Interviewer: This site on prephenate dehydrogenase from Moritella is mostly helical, with greasy side chains lying among glutamines, a histidine and an aspartate. How does a minibinder cover the nonpolar surface while leaving the polar groups with partners?

The target is: MTNQQLHEQLTAQLKGFYHPAIEADEFLTLLSKRKMGKFSAIFAADSGFKANSNRFLPYMEELVDDQQALPKTDEDGFDVAIATFLGKLQQMHTVLGQFSEQLKEKKQSKPSNIGE

The starting binder is: SNGVRVELEVEDAPNGRVLVTRRVTDARGEVTERAIVEPKHPPIAAYLRKLAALMEQAEAARKRGEPGAEETLAILGRLASILFDIVYARNQQ

Co-folded model of the target and the binder:
């Protein structure tokens, strides 16, 4: 696999996360404006993410920066960097997928207690 | 997915060596690919071992009919293939 082929695959994976992440953050902002729920950081301090946010997009931007900072596949440090990056990408998929499923359930249940 | 399955098997070998087998099975259940690599750098070996465990968990979830399990297997399979191809290319040198 060439360095270019690797980055094309990584970019494709990150692109697939953006729409769900934007949707999730819009819903989180709606809940925050209505003072519903409790909002802690999306990822724990030991997740490997440097960002500390109750929204998904800051973590997406960190992943974009991490991809751009990857050493070339034959350079020192690549193995640590790629293992860390893929682990963060897998965690993003897991958590964003769980949240998107909860969001879909709430939309189907249409909360009638969002009152006047 | 298109019915293609990716499975990883990790085998410990003497002196802390690790051997990873990737098996690809088509929609009809036929094995279309089987390859073995030795990831010699600890970070790569450790993550391939983690991926194998996560893929086993996702397969069990799929068999239970849990929602999202197919999508999880698809992404884990793609991540595994990325690392496997990197190690495979190094083993050819």
């Amino acid at each position: 696999m060439t360095n270019q082929q690797l980055h094309e695959q990584l970019t494709a994976q990150l692109k697939g996360f953006y729409h769900p992440a934007i949707e999730a953050d819009e819903f989180l902002t709606l809940l925050s404006k209505r003072k519903m729920g409790k909002f802690s950081a999306i990822f724990a301090a030991d997740s490997g993410f440097k960002a500390n946010s109750n929204r998904f997009l800051p973590y997406m931007e960190e992943l974009v920066d991490d991809q751009q900072a990857l050493p070339k596949t034959d350079e020192d440090g690549f193995d640590v960097a790629i293992a860390t990056f893929l682990g963060k990408l897998q965690q993003m998929h897991t958590v964003l997928g769980q949240f998107s499923e909860q969001l879909k359930e709430k939309k189907q249940s249409k909360p009638s207690n969002i009152g006047e | 997915s298109n019915g293609v399955r990716v499975e990883l098997e990790v085998e410990d070998a003497p002196n802390g060596r690790v051997l990873v087998t990737r098996r690809v099975t088509d929609a009809r259940g036929e094995v279309t690919e089987r390859a073995i690599v030795e990831p010699k750098h600890p970070p790569i070996a450790a993550y391939l071992r983690k991926l194998a465990a996560l893929m086993e968990q996702a397969e069990a979830a799929r068999k239970r009919g849990e929602p999202g399990a197919e999508e999880t297997l698809a992404i884990l399979g793609r991540l595994a293939s990325i690392l496997f191809d990197i190690v495979y290319a190094r083993n050819q040198q």

Designer: It approaches mainly with two helices. Every structure and effect on binding here is computed by a prediction model, not measured.

Interviewer: Take I75F/L83W, in the binder's second helix. I75 lies against target H93, and L83 against target I82 and L86.

Designer: Predicted binding is reduced, with no reliable pose to inspect. Tryptophan may be too bulky there, but either change could be responsible.

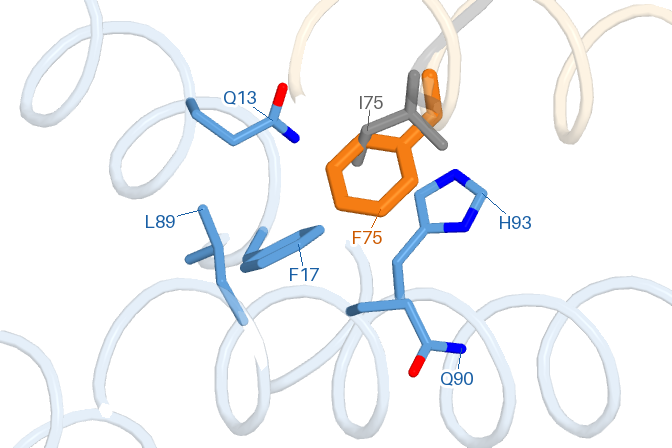
I75F, old side chain gray and new orange, with target Q13, F17, L89, Q90 and H93 in blue. Throughout, dashed lines are the polar contacts of just the one model drawn; the text counts only contacts that most of the models share.

Interviewer: What about L76I/R90S, in the same helix?

Designer: L76 grazes target Q90, while R90 hydrogen-bonds to the target's T73 backbone and forms a salt bridge with its D79. Predicted binding is greatly reduced. The placement is uncertain, so lost arginine contacts are only a possible cause.

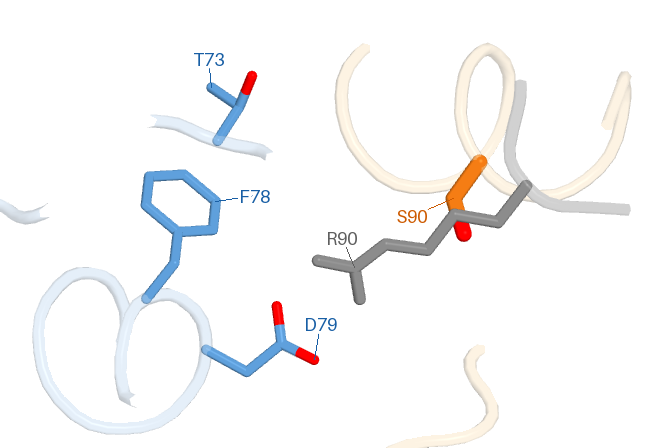
R90S with target T73, F78 and D79.

Interviewer: And L54F/I82K?

Designer: L54, in the first helix, brushes target Q90. Binder I82, in the second, lightly meets target M1, L6, Q9, L10 and L86. This pair sharply reduces predicted binding. No dependable pose emerges, though a charge among those leucines could be costly.

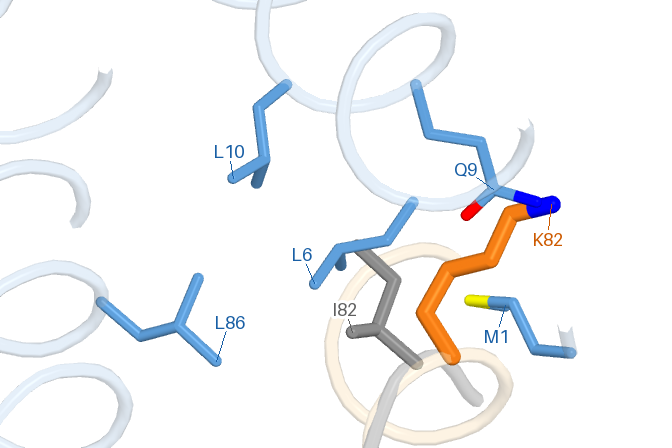
I82K with target L6, Q9, L10 and L86.

Interviewer: What happens with Y47E/D85N?

Designer: Y47, in the first helix, rests on target L86 and G87 and hydrogen-bonds to the L86 backbone. D85, in the second, contacts target M1. Predicted binding is greatly improved, making this the best design so far. E47 sits against target A83, and N85 only grazes M1. Binder T72 gains packing and a hydrogen bond with target H93, and binder L79 reaches target L89. The helices may settle better, but neither change can take sole credit.

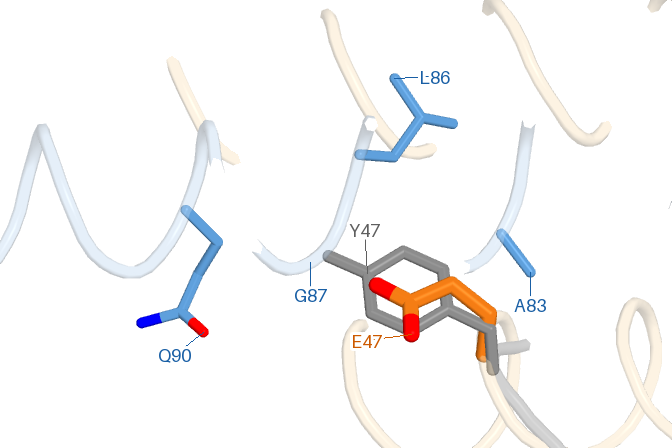
Y47E with target A83, L86, G87 and Q90.

Interviewer: From that design, what does I82H/N85Y do?

Designer: Binder I82 now leans on target Q9, with N85 skimming target M1. Predicted binding is much reduced, leaving no trustworthy pose. Histidine may be too polar for position 82, or tyrosine too large for 85.

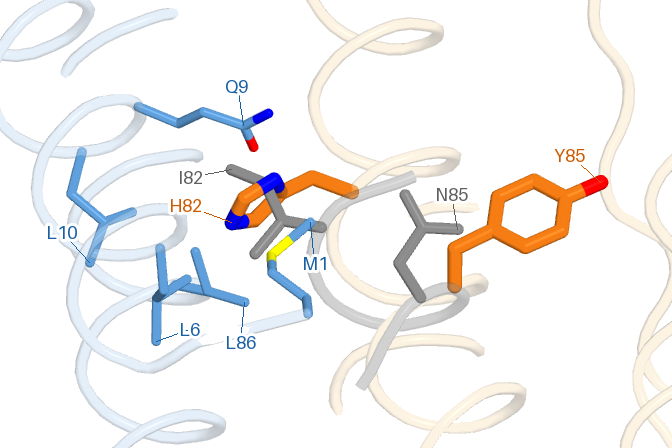
I82H/N85Y with target M1, L6, Q9 and L10.

Interviewer: Consider H41Y/P43N. H41, in a binder loop, touches and hydrogen-bonds to target D79, and P43, in the first helix, lies on target V80.

Designer: There is a large reduction in predicted binding. Y41 still touches D79 but loses the hydrogen bond, N43 hardly reaches V80, and binder E47 leaves target A83. Both the polar pairing and the snug nonpolar contact could matter.

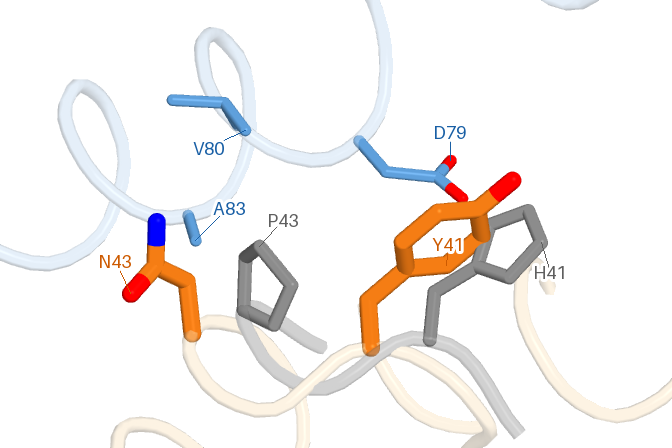
H41Y/P43N with target D79, V80 and A83.

Interviewer: How about I44K/T72Q?

Designer: I44, in the first helix, contacts target D79, and T72, in the second, has its hydrogen bond to target H93. Predicted binding is strongly reduced. Without a reliable pose the cause is unclear, but offering aspartate an opposite charge evidently guarantees nothing.

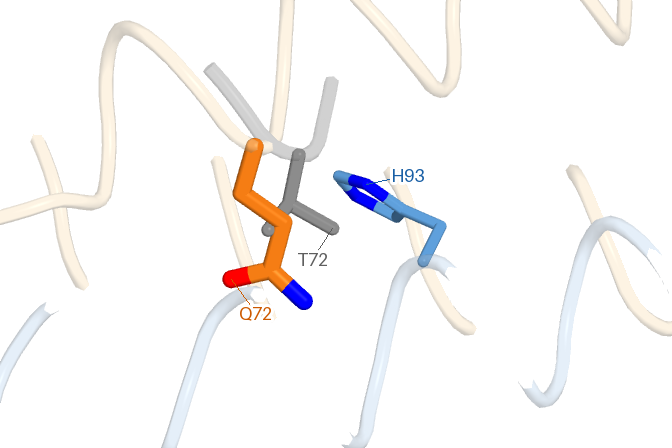
T72Q with target H93.

Interviewer: And E47D/R90L? E47 touches target A83, and R90 holds target T73 and D79.

Designer: Together they greatly reduce predicted binding, and the pose is unresolved. Aspartate is shorter than glutamate and less comfortable in a helix, which may contribute alongside the removal of arginine.

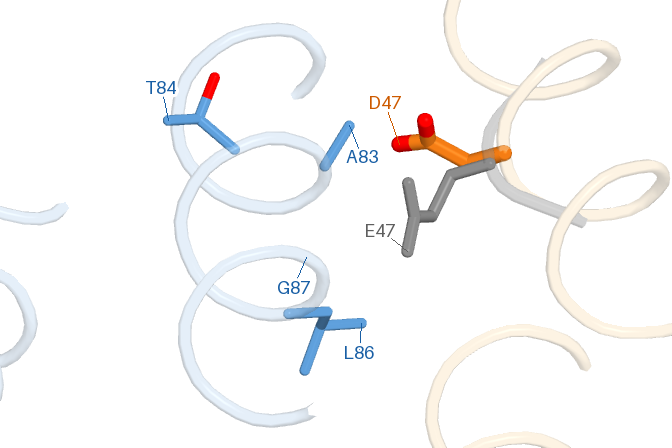
E47D with target A83, T84, L86 and G87.

Interviewer: What comes of P42A/I75F?

Designer: P42, in the first helix, has no lasting target contact, and I75 touches target H93. Predicted binding is improved, and this becomes the best design so far. F75 spreads across target F17, L89, Q90 and H93, so its ring plausibly covers surface that isoleucine cannot. A42 still has no steady partner. Binder P43 gains contact with target D79, and E47 a hydrogen bond to target Q90, while binder L54 and L79 lose packing against target Q90 and L89, respectively. F75 also appears in the earlier setback, casting suspicion on L83W, although the backgrounds differ.

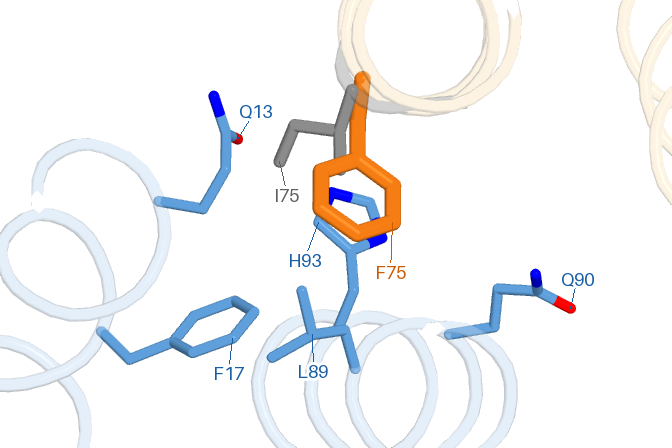
I75F with target F17, L89, Q90 and H93.

Interviewer: Building on that, take E47M/R90T. E47 meets target A83 and Q90, and R90 still holds target T73 and D79.

Designer: Predicted binding is essentially unchanged. M47 covers target A83, L86 and G87, binder L54 returns to target Q90, and T90 has no steady contact. Either the salt bridge is dispensable here or the new packing offsets its loss.

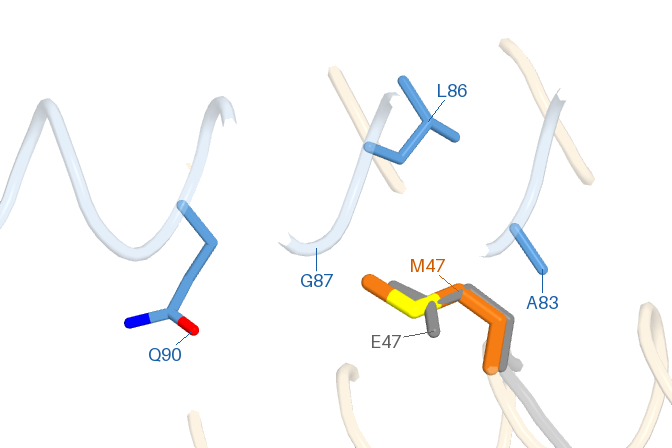
E47M with target A83, L86, G87 and Q90.

Interviewer: What about E33L/E47M?

Designer: E33, on a binder strand, has no regular target partner, while E47 has target A83 and Q90. Predicted binding stays about level. M47 and L54 make the same contacts as in the previous variant, suggesting that nonpolar packing can stand in for glutamate's hydrogen bond.

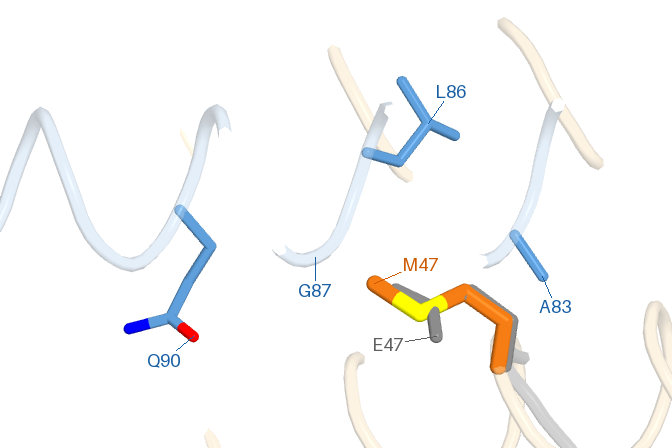
E47M beside target A83, L86, G87 and Q90.

Interviewer: And R17K/A42P? Neither binder R17, on a strand, nor A42 steadily contacts the target.

Designer: Predicted binding is reduced. The new residues make no steady contact either, but binder P43 loses target D79 and binder R78 loses a hydrogen bond to target Q13, which F75 now touches. Proline might alter the start of the first helix, though its effect is not isolated.

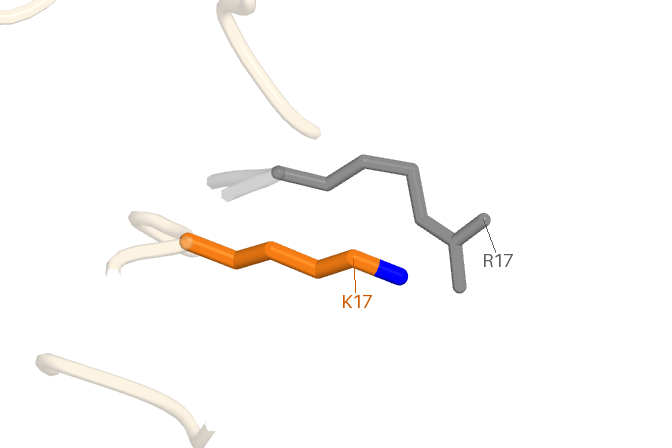
R17K, with no target residue near enough to draw.

Interviewer: How does E47R/R78A fare?

Designer: E47 and R78, the latter in the second helix, hydrogen-bond to target Q90 and Q13, respectively. The pair leaves predicted binding about the same. R47 touches target A83 and bonds to its backbone, while binder L54 replaces L79 against target Q90. Negative charge at 47 seems unnecessary.

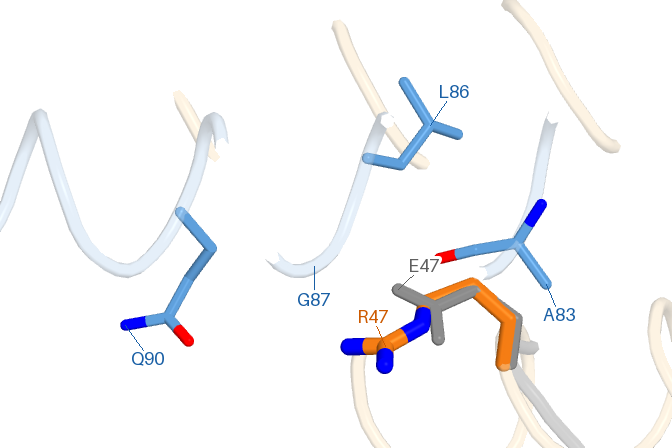
E47R with target A83, L86, G87 and Q90.

Interviewer: Take E47M/A89L. E47 meets target A83 and Q90, and A89, in the second helix, just reaches target M1.

Designer: There is little difference in predicted binding. L89 settles against M1, M47 covers target A83, L86 and G87, and binder L54 meets Q90. Covering the end of the target's chain may be worth little.

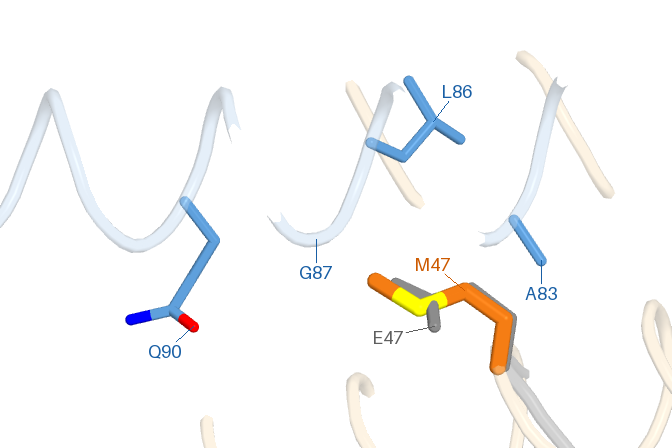
E47M near target A83, L86, G87 and Q90.

Interviewer: What does T72E/F75I do?

Designer: T72 rests on target H93, and F75 spans target F17, L89, Q90 and H93. This variant reduces predicted binding. I75 keeps only H93, E72 skims target H93 and T94, and binder E47 loses its bond to Q90, although L54 gains contact there. That supports a role for the ring, but T72E may share the blame.

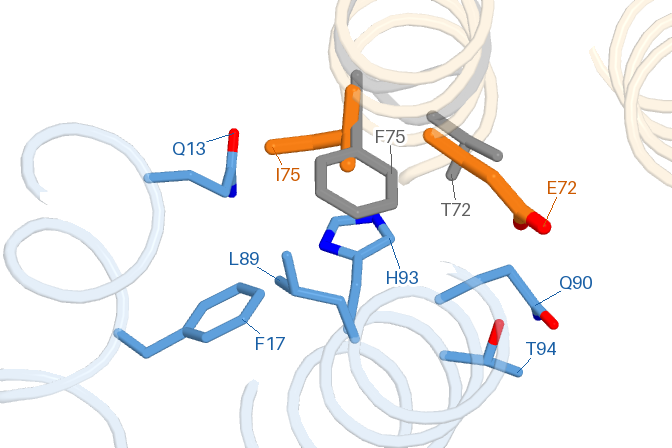
T72E/F75I with target F17, L89, Q90, H93 and T94.

Interviewer: And I82L/R90H?

Designer: Binder I82 contacts target Q9, and R90 bonds to target T73 and D79. Predicted binding is roughly unchanged. L82 nestles against target L6 and L10, H90 merely brushes T73, and binder F75 adds target Q13. Leucine appears to suit these greasy neighbours and may compensate for the missing salt bridge.

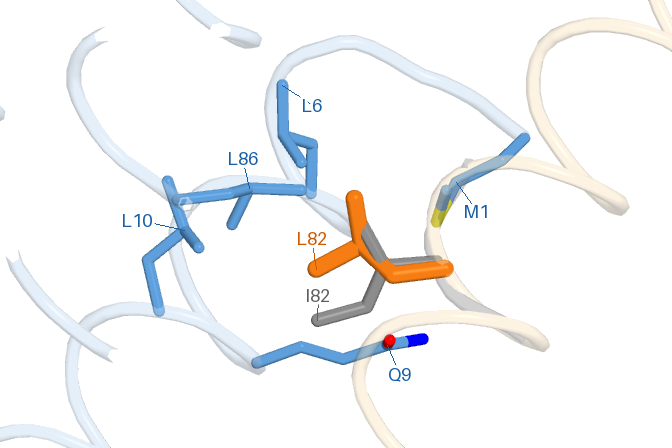
I82L with target L6, Q9 and L10.

Interviewer: What about E47F/R78A? E47 meets target A83 and Q90, and R78 bonds to target Q13.

Designer: Predicted binding hardly shifts. F47 covers target A83, L86 and G87, A78 scarcely reaches Q13, and binder L54 replaces L79 against Q90. A ring is tolerated here, so bulk alone probably does not explain the earlier gain when tyrosine is replaced.

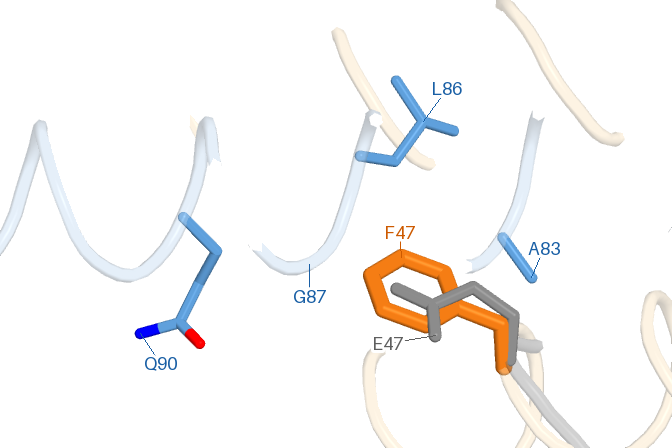
E47F with target A83, L86, G87 and Q90.

Interviewer: Which design is best overall?

Designer: The one carrying P42A/Y47E/I75F/D85N, with predicted binding greatly improved over the start and a confidently modelled interface.

Its sequence is: SNGVRVELEVEDAPNGRVLVTRRVTDARGEVTERAIVEPKHAPIAAELRKLAALMEQAEAARKRGEPGAEETLAFLGRLASILFNIVYARNQQ

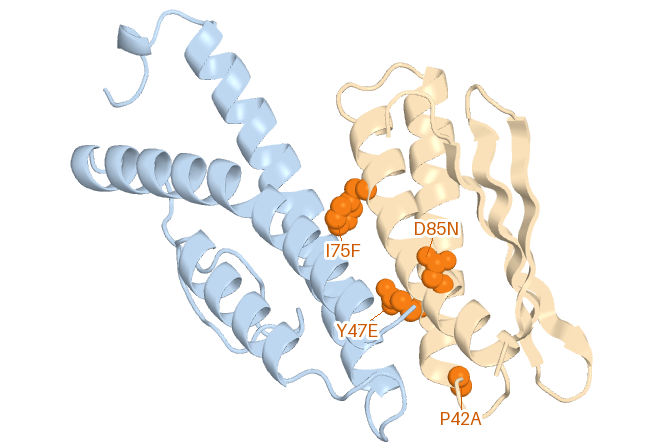
The final complex, target pale blue and binder pale orange, with side chains that differ from the start as orange spheres.

Interviewer: So what does this target want from a binder?

Designer: The predictions favor a largely nonpolar second helix: phenylalanine at 75 against target F17, L89, Q90 and H93, isoleucine or leucine at 82, leucine at 83 against target I82 and L86, and the retained I86 on target F78. Around that, they favor keeping binder H41 hydrogen-bonded to target D79, nonpolar P43 and I44 over target V80 and D79, and compact T72 beside target H93. Alanine looks preferable to proline at 42.

Binder position 47 accepts glutamate, methionine, arginine or phenylalanine. R78 looks replaceable, while losing R90 is tolerated only in some combinations. The predictions argue against lysine or histidine at 82, tryptophan at 83, lysine at 44, aspartate at 47 and longer polar side chains at 72, though each warning rests on paired changes.